# Editing a minibinder against a cupin barrel protein

The target was a Cupin 2 conserved barrel domain-containing protein, a member of a family built around a compact barrel of beta strands. The binding site took in a strand and glycine-rich turn near the N-terminus, neighboring loops and two helical stretches.

Target sequence: MTAAARNDVPVVMEGGGVELRTQPIGGGLSVGYISLPQGTDMGPAMKGLPDDSCQCPHWGYLLKGRLRMLTPDGEDIYEAGQAYYWAPGHVPLALEDCEFVEFSPTEDFDKVIAHVKAQAG

The starting binder, a helical protein of 68 residues: SFEELEGFEPEDRAFFEEVYRQLERGELLSPETIERFNRLLRKYMKEGKFGRLLFNLMLRVFKNRKRQ

This is the structural model for those sequences.
């Protein structure tokens, strides 16, 4: 049995109010605590992945803000107070300052994070 | 390239270019520089100007801070 408070989960990327914290939490899943300030478009980070999009599925909860999710089927809007499932093939844009917590398969999540970090050149 | 900085305020553009040069030289960024970088990054995110250059710089600044 495991619990992880936000501030105890390691930061793996940050800047300008963007913050990504993640660690394994059991069951083959990792928890992600994500902050995306208004105007953060993750499209640049996803370049080079299949369909230039995140292929890792996420199950989570939007704690704060409004977020546009771009998918092959178009765009969907998510708002604070919603539990969500984000299928492979998604790219988020924060319409407001967003905070969310999500759970993802550890191996898939780690691959996306490694790709994102490698885009720094 | 700095083409993505077209339309930025001249002082802000010069600052981002200097951050890039310090990173290219392998220098450790001062805490004051990191704070200003993060403030300006947030400003331009809100203006819809968060492209590949700023994303790349954000990751490099984070890596630089972790070395300190």
């Amino acid at each position: 049995m495991t619990a992880a408070a936000r501030n105890d989960v390691p930061v793996v990327m940050e800047g300008g109010g963007v913050e990504l914290r993640t660690q394994p939490i059991g069951g083959g899943l990792s928890v992600g605590y994500i902050s995306l300030p208004q105007g953060t478009d993750m499209g640049p980070a996803m370049k080079g992945l299949p369909d230039d999009s995140c292929q890792c599925p996420h199950w989570g909860y939007l704690l704060k803000g409004r977020l546009r999710m771009l998918t092959p089927d178009g765009e969907d809007i998510y708002e604070a107070g919603q539990a969500y499932y984000w299928a492979p093939g998604h790219v988020p844009l924060a319409l407001e300052d967003c905070e969310f917590v999500e759970f993802s398969p550890t191996e898939d999540f780690d691959k996306v994070i490694a790709h994102v970090k490698a885009q720094a050149g | 390239s700095f083409e993505e900085l077209e339309g930025f305020e001249p002082e802000d553009r010069a600052f981002f270019e200097e951050v890039y040069r310090q990173l290219e030289r392998g220098e450790l960024l001062s805490p004051e520089t990191i704070e200003r970088f993060n403030r300006l990054l947030r400003k331009y995110m809100k203006e819809g100007k968060f492209g590949r250059l700023l994303f790349n710089l954000m990751l490099r600044v984070f890596k630089n801070r972790k070395r300190q």

A script made each candidate by editing the working design, meaning the best one up to that point, and each was compared with that design. All structures and effects here are model predictions, and none has been checked by experiment.

## Candidate 1: R52A and M58F

Both edits fell in the binder's third helix, where Arg52 grazed the target's Pro44 and Lys47, and Met58 rested against its Gly15 and Val18. The pair was predicted to bind far worse, with no reliable bound arrangement. A rigid ring may fit poorly so close to the target's backbone, but neither edit was tested alone.

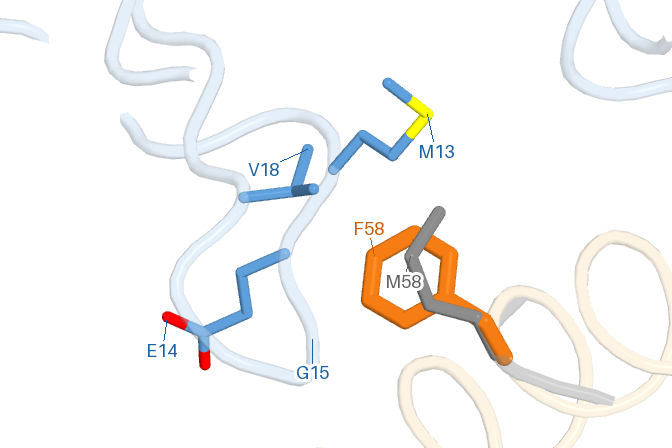
M58F overlaid on the earlier pose, with the old side chain gray, the new one orange and target residues Met13, Glu14, Gly15 and Val18 blue. Here and below, any dashes link polar atoms that lie close in one sampled model; some don't hold up in repeat predictions, and the text doesn't count them.

## Candidate 2: F50L and F55M

The binder's loop residue Phe50 lay against target Thr40, while Phe55, in the third helix, met target Ala45 and Val116. With both replaced, the modelled interaction got much weaker, and the binder's placement became uncertain. Leucine and methionine are still hydrophobic, so ring size or shape probably mattered at one position or both.

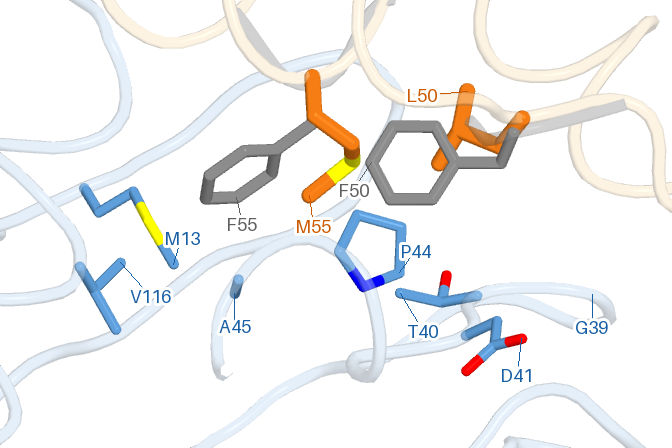
F50L and F55M on the earlier pose, near target Thr40, Ala45 and Val116.

## Candidate 3: N38D

Asn38, in the binder's second helix, touched target Gly16 and hydrogen-bonded to its backbone. Aspartate left predicted binding about the same and was not kept. Being similar in shape, it preserved both contacts, while binder Phe55 picked up target Met13.

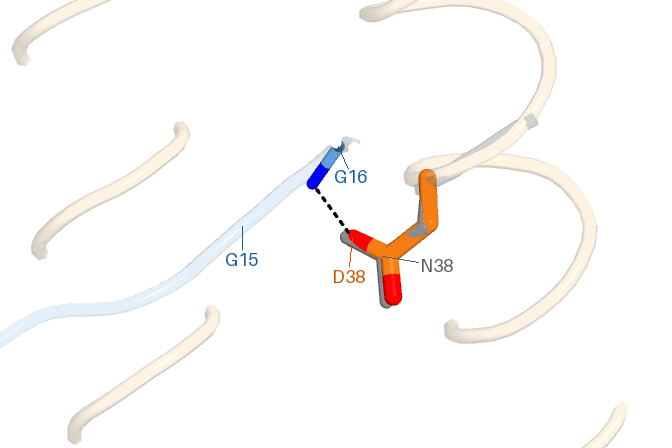
N38D beside target Gly15 and Gly16.

## Candidate 4: F50L and R52K

These edits replaced the ring on target Thr40 and the arginine skimming target Pro44 and Lys47. The calculation strongly disfavored them and found no convincing complex. Because lysine retains the positive charge, losing Phe50 seems the likelier cause, though that edit was not isolated.

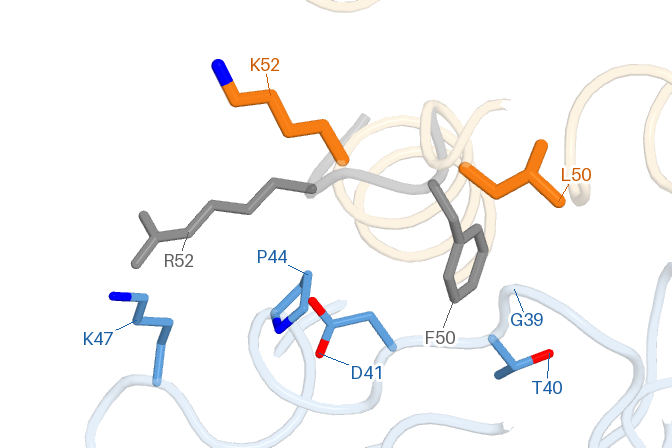
F50L and R52K on the earlier pose, with target Thr40, Pro44 and Lys47.

## Candidate 5: F55L and F62L

Two rings on the binder's third helix became leucines: Phe55, against target Ala45 and Val116, and Phe62, along the target strand from Val11 to Glu14. This was predicted to diminish binding sharply. No dependable pose emerged, perhaps because leucine covers less surface than a flat ring.

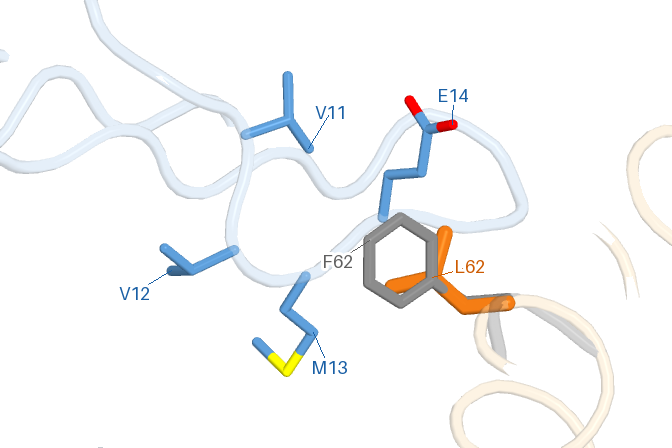
F62L on the earlier pose, along target Val11 to Glu14.

## Candidate 6: M45Q and F62L

Met45, in the binder's second helix, lightly brushed target Gly15, Gly16, Val18 and the loop from Pro37 to Thr40. It was edited together with Phe62, which covered the target strand. The modelled interaction became far weaker, leaving no trustworthy contacts to inspect. Both edits removed nonpolar surface, and either could have been responsible.

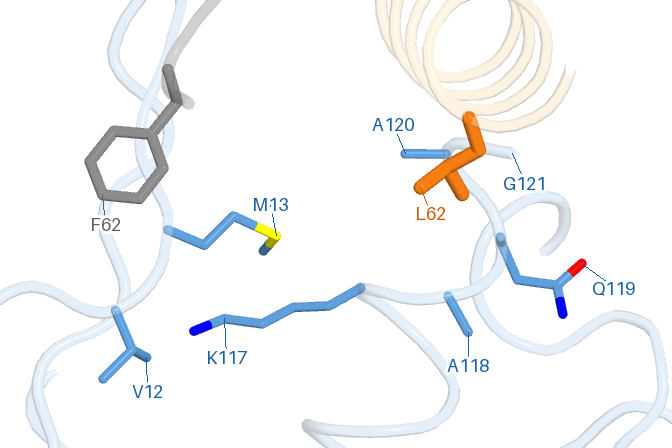
F62L on the earlier pose, with target Val12, Met13 and Lys117 to Gly121.

## Candidate 7: K46R and R52M

Lys46, in the binder's second helix, only just reached target Gln38, and Arg52 made glancing contact with target Pro44 and Lys47. These edits were predicted to boost binding, and both entered the working design.

Arg46 formed a hydrogen bond with target Gln38 and a salt bridge with target Asp97, while Met52 settled against target Pro44. Arginine's longer reach and broad charged tip probably helped it span the polar partners, and methionine plausibly suited proline's nonpolar ring.

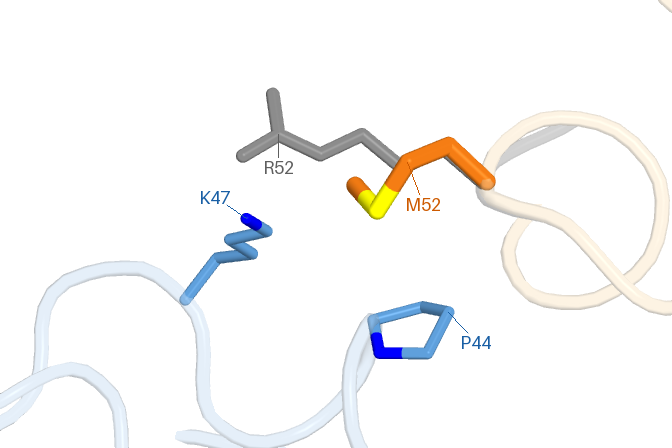
R52M beside target Pro44 and Lys47.

## Candidate 8: M45Y and L59W

In the new working design, Met45 leaned on target Val18, and Leu59 of the third helix contacted target Met13, Gln119 and Ala120. Enlarging both was heavily disfavored by the calculation. The binder could not be placed with confidence, suggesting that at least one site lacked room for an aromatic side chain.

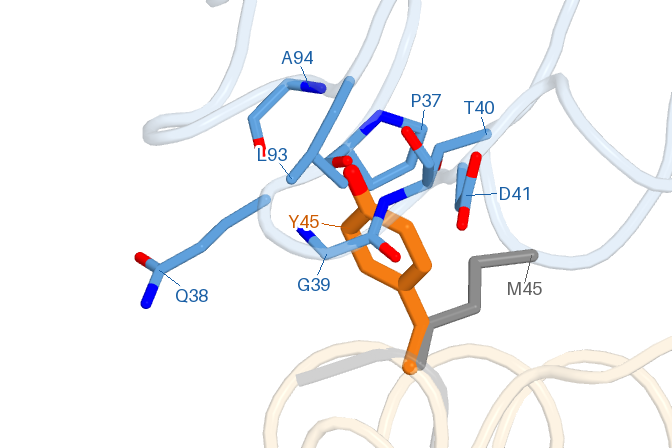
M45Y on the earlier pose, near target Pro37 to Asp41, Leu93 and Ala94.

## Candidate 9: R46K

This edit returned Arg46, the partner of target Gln38 and Asp97, to lysine while retaining Met52. The candidate was predicted to bind worse, so arginine stayed. Lysine lost the salt bridge and hydrogen bond and scarcely reached Gln38, supporting a contribution from Arg46 in its own right. Positive charge alone was apparently not enough.

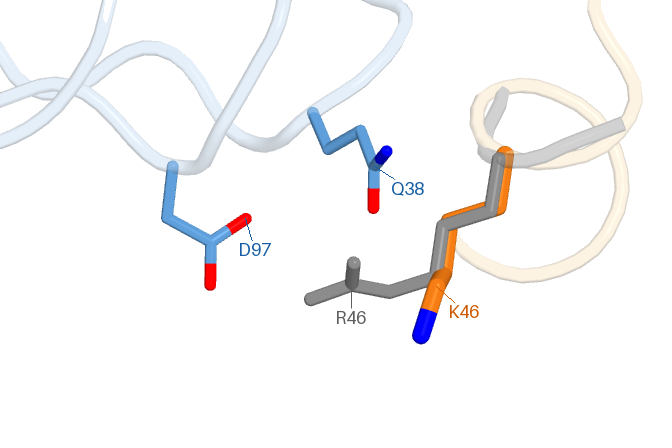
R46K with target Gln38 and Asp97.

## Candidate 10: F55Q

Binder Phe55 now sat among target Pro44, Ala45, Val116 and Gln119. With glutamine there, the modelled interaction got much weaker and had no well-defined geometry. A polar amide was probably a poor substitute for a ring spanning two of the target's helical stretches.

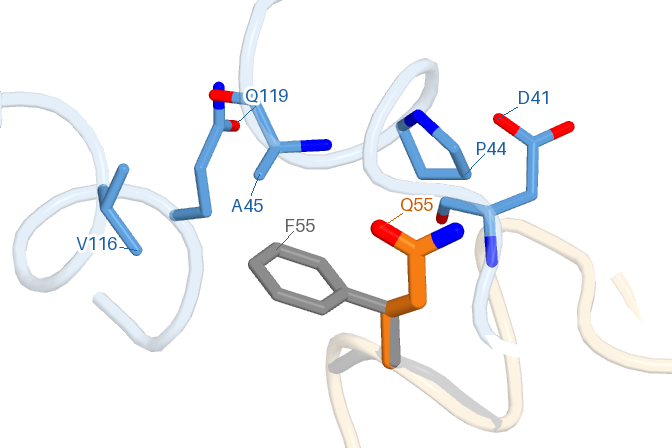
F55Q on the earlier pose, among target Pro44, Ala45, Val116 and Gln119.

## Candidate 11: F62Q

The same substitution was made at binder Phe62, which lay across target Val11 to Glu14. It was predicted to diminish binding greatly, and no credible pose remained. This single edit suggested that the strand needs a broad hydrophobic partner, consistent with the earlier pairs containing F62L.

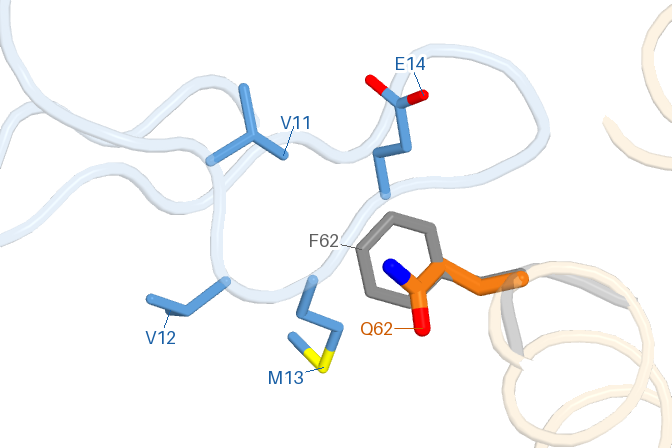
F62Q on the earlier pose, beside target Val11, Val12, Met13 and Glu14.

## Candidate 12: N56K

Asn56, in the binder's third helix, made only marginal contact with target Gln119. The calculation favored lysine, and the edit was carried forward. Lys56 lay more fully against Gln119, probably because its longer chain could close the gap. No salt bridge appeared, so any role for its charge was unclear.

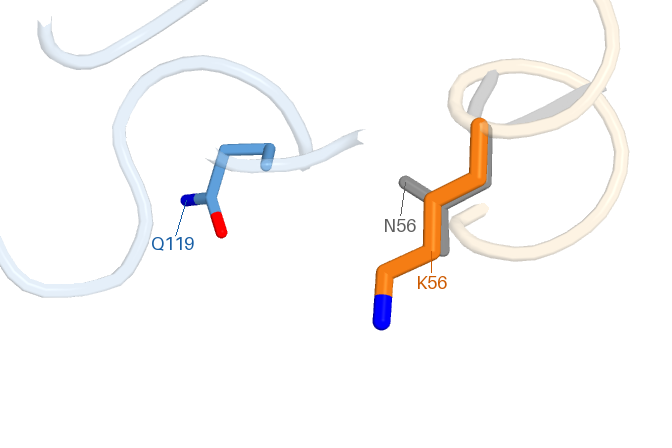
N56K next to target Gln119.

## Candidate 13: N38D

The aspartate edit came up again in the updated working design, where Asn38 touched target Gly15 and Gly16 and hydrogen-bonded to the latter's backbone. This time the modelled interaction got weaker, and Asn38 stayed.

Asp38 kept its Gly16 contacts but lost Gly15, while binder Merely45 gained target Pro37. The starting design had no such Gly15 contact to lose, which may explain why the same edit had been neutral there.

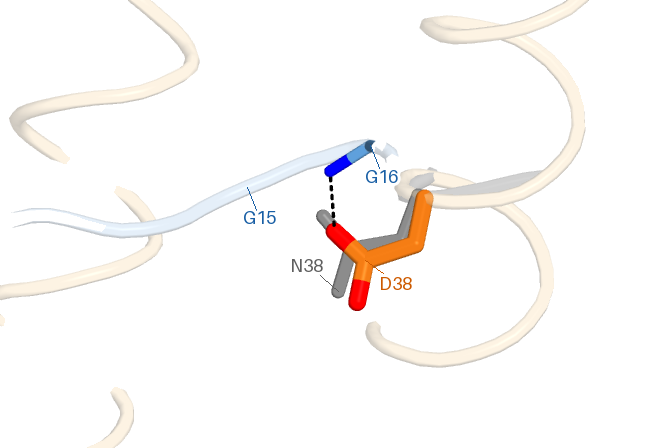
N38D at the target's Gly15 and Gly16.

## Candidate 14: M58Y and F62R

Binder Met58 nestled against target Met13, Gly15 and Val18, and Phe62 covered target Val11 to Glu14. With both edited, the candidate was predicted to bind far worse, and its position on the target was unresolved. Extra bulk at 58, a charge at 62 or both may have disrupted the fit along the strand.

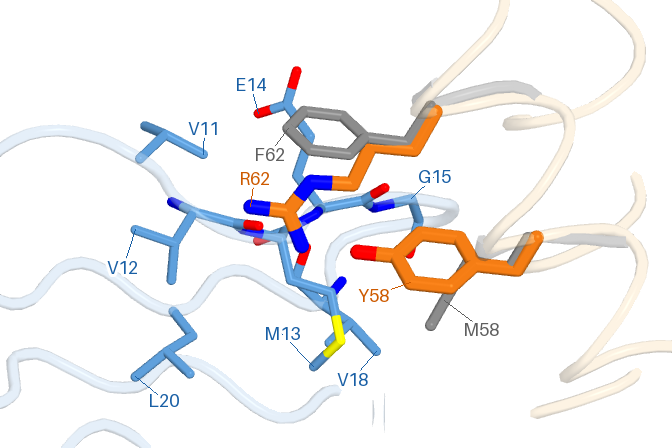
M58Y and F62R on the earlier pose, with target Val11 to Gly15, Val18 and Leu20.

## Candidate 15: M52W

Binder Met52 rested on target Pro44 and Lys47. Tryptophan was disfavored by the calculation and was not adopted. It held on to Pro44 but traded Lys47 for target Gln119, while binder Lys56 shifted from Gln119 to target Ala120. The large ring may have displaced a useful neighboring contact.

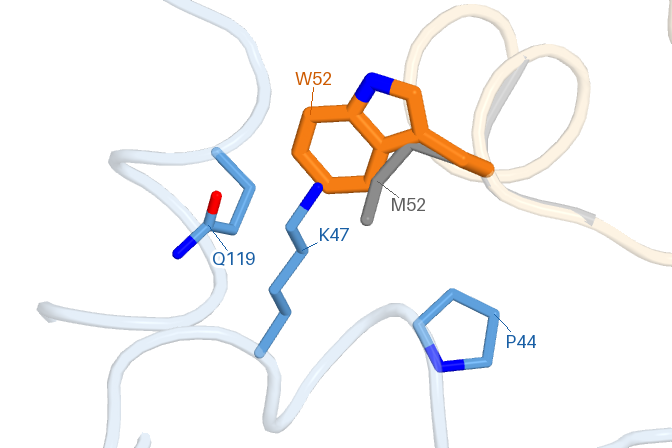
M52W with target Pro44, Lys47 and Gln119.

## Candidate 16: N38L

Leucine replaced binder Asn38, which sat against target Gly15 and Gly16 with a hydrogen bond to the Gly16 backbone. The edit was predicted to diminish binding severely and yielded no reliable complex. Leucine's side chain cannot make that bond, which may be why it fared so much worse than aspartate.

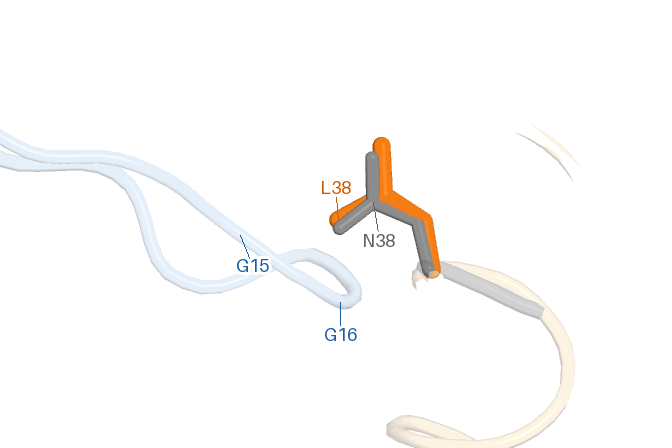
N38L on the earlier pose, beside target Gly15 and Gly16.

## The final design: K46R, R52M and N56K

Candidate 12 was the best overall. It was predicted to bind far better than the starting binder, with a confidently modelled interface.

Final sequence: SFEELEGFEPEDRAFFEEVYRQLERGELLSPETIERFNRLLRKYMREGKFGMLLFKLMLRVFKNRKRQ

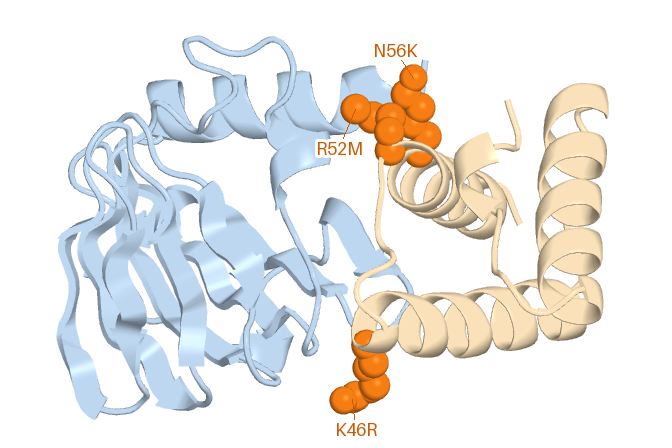
The whole final complex, with the target pale blue, the binder pale orange and the K46R, R52M and N56K side chains as orange spheres.

## What this target wants from a binder

The predictions favored a hydrophobic face on the binder's third helix, with Phe62 along the target strand and Phe55 between the target's helical stretches. Met45, Phe50, Met58 and Leu59 added further packing, although they were only edited in pairs and their individual importance is uncertain.

Around that face, the calculation preferred a small hydrogen-bonding asparagine at binder position 38 for the target's glycine turn, and arginine at 46 to reach target Asp97. It also favored a flexible methionine at 52 against target Pro44 and a long lysine at 56 against target Gln119. Binder Arg65 formed a salt bridge with target Glu14 but was never varied.

The predictions argued against polar replacements for the rings at 55 and 62, leucine at 38, lysine at 46 and tryptophan at 52. Aspartate at 38 was neutral at best, and every candidate that introduced a new aromatic side chain was predicted to bind worse.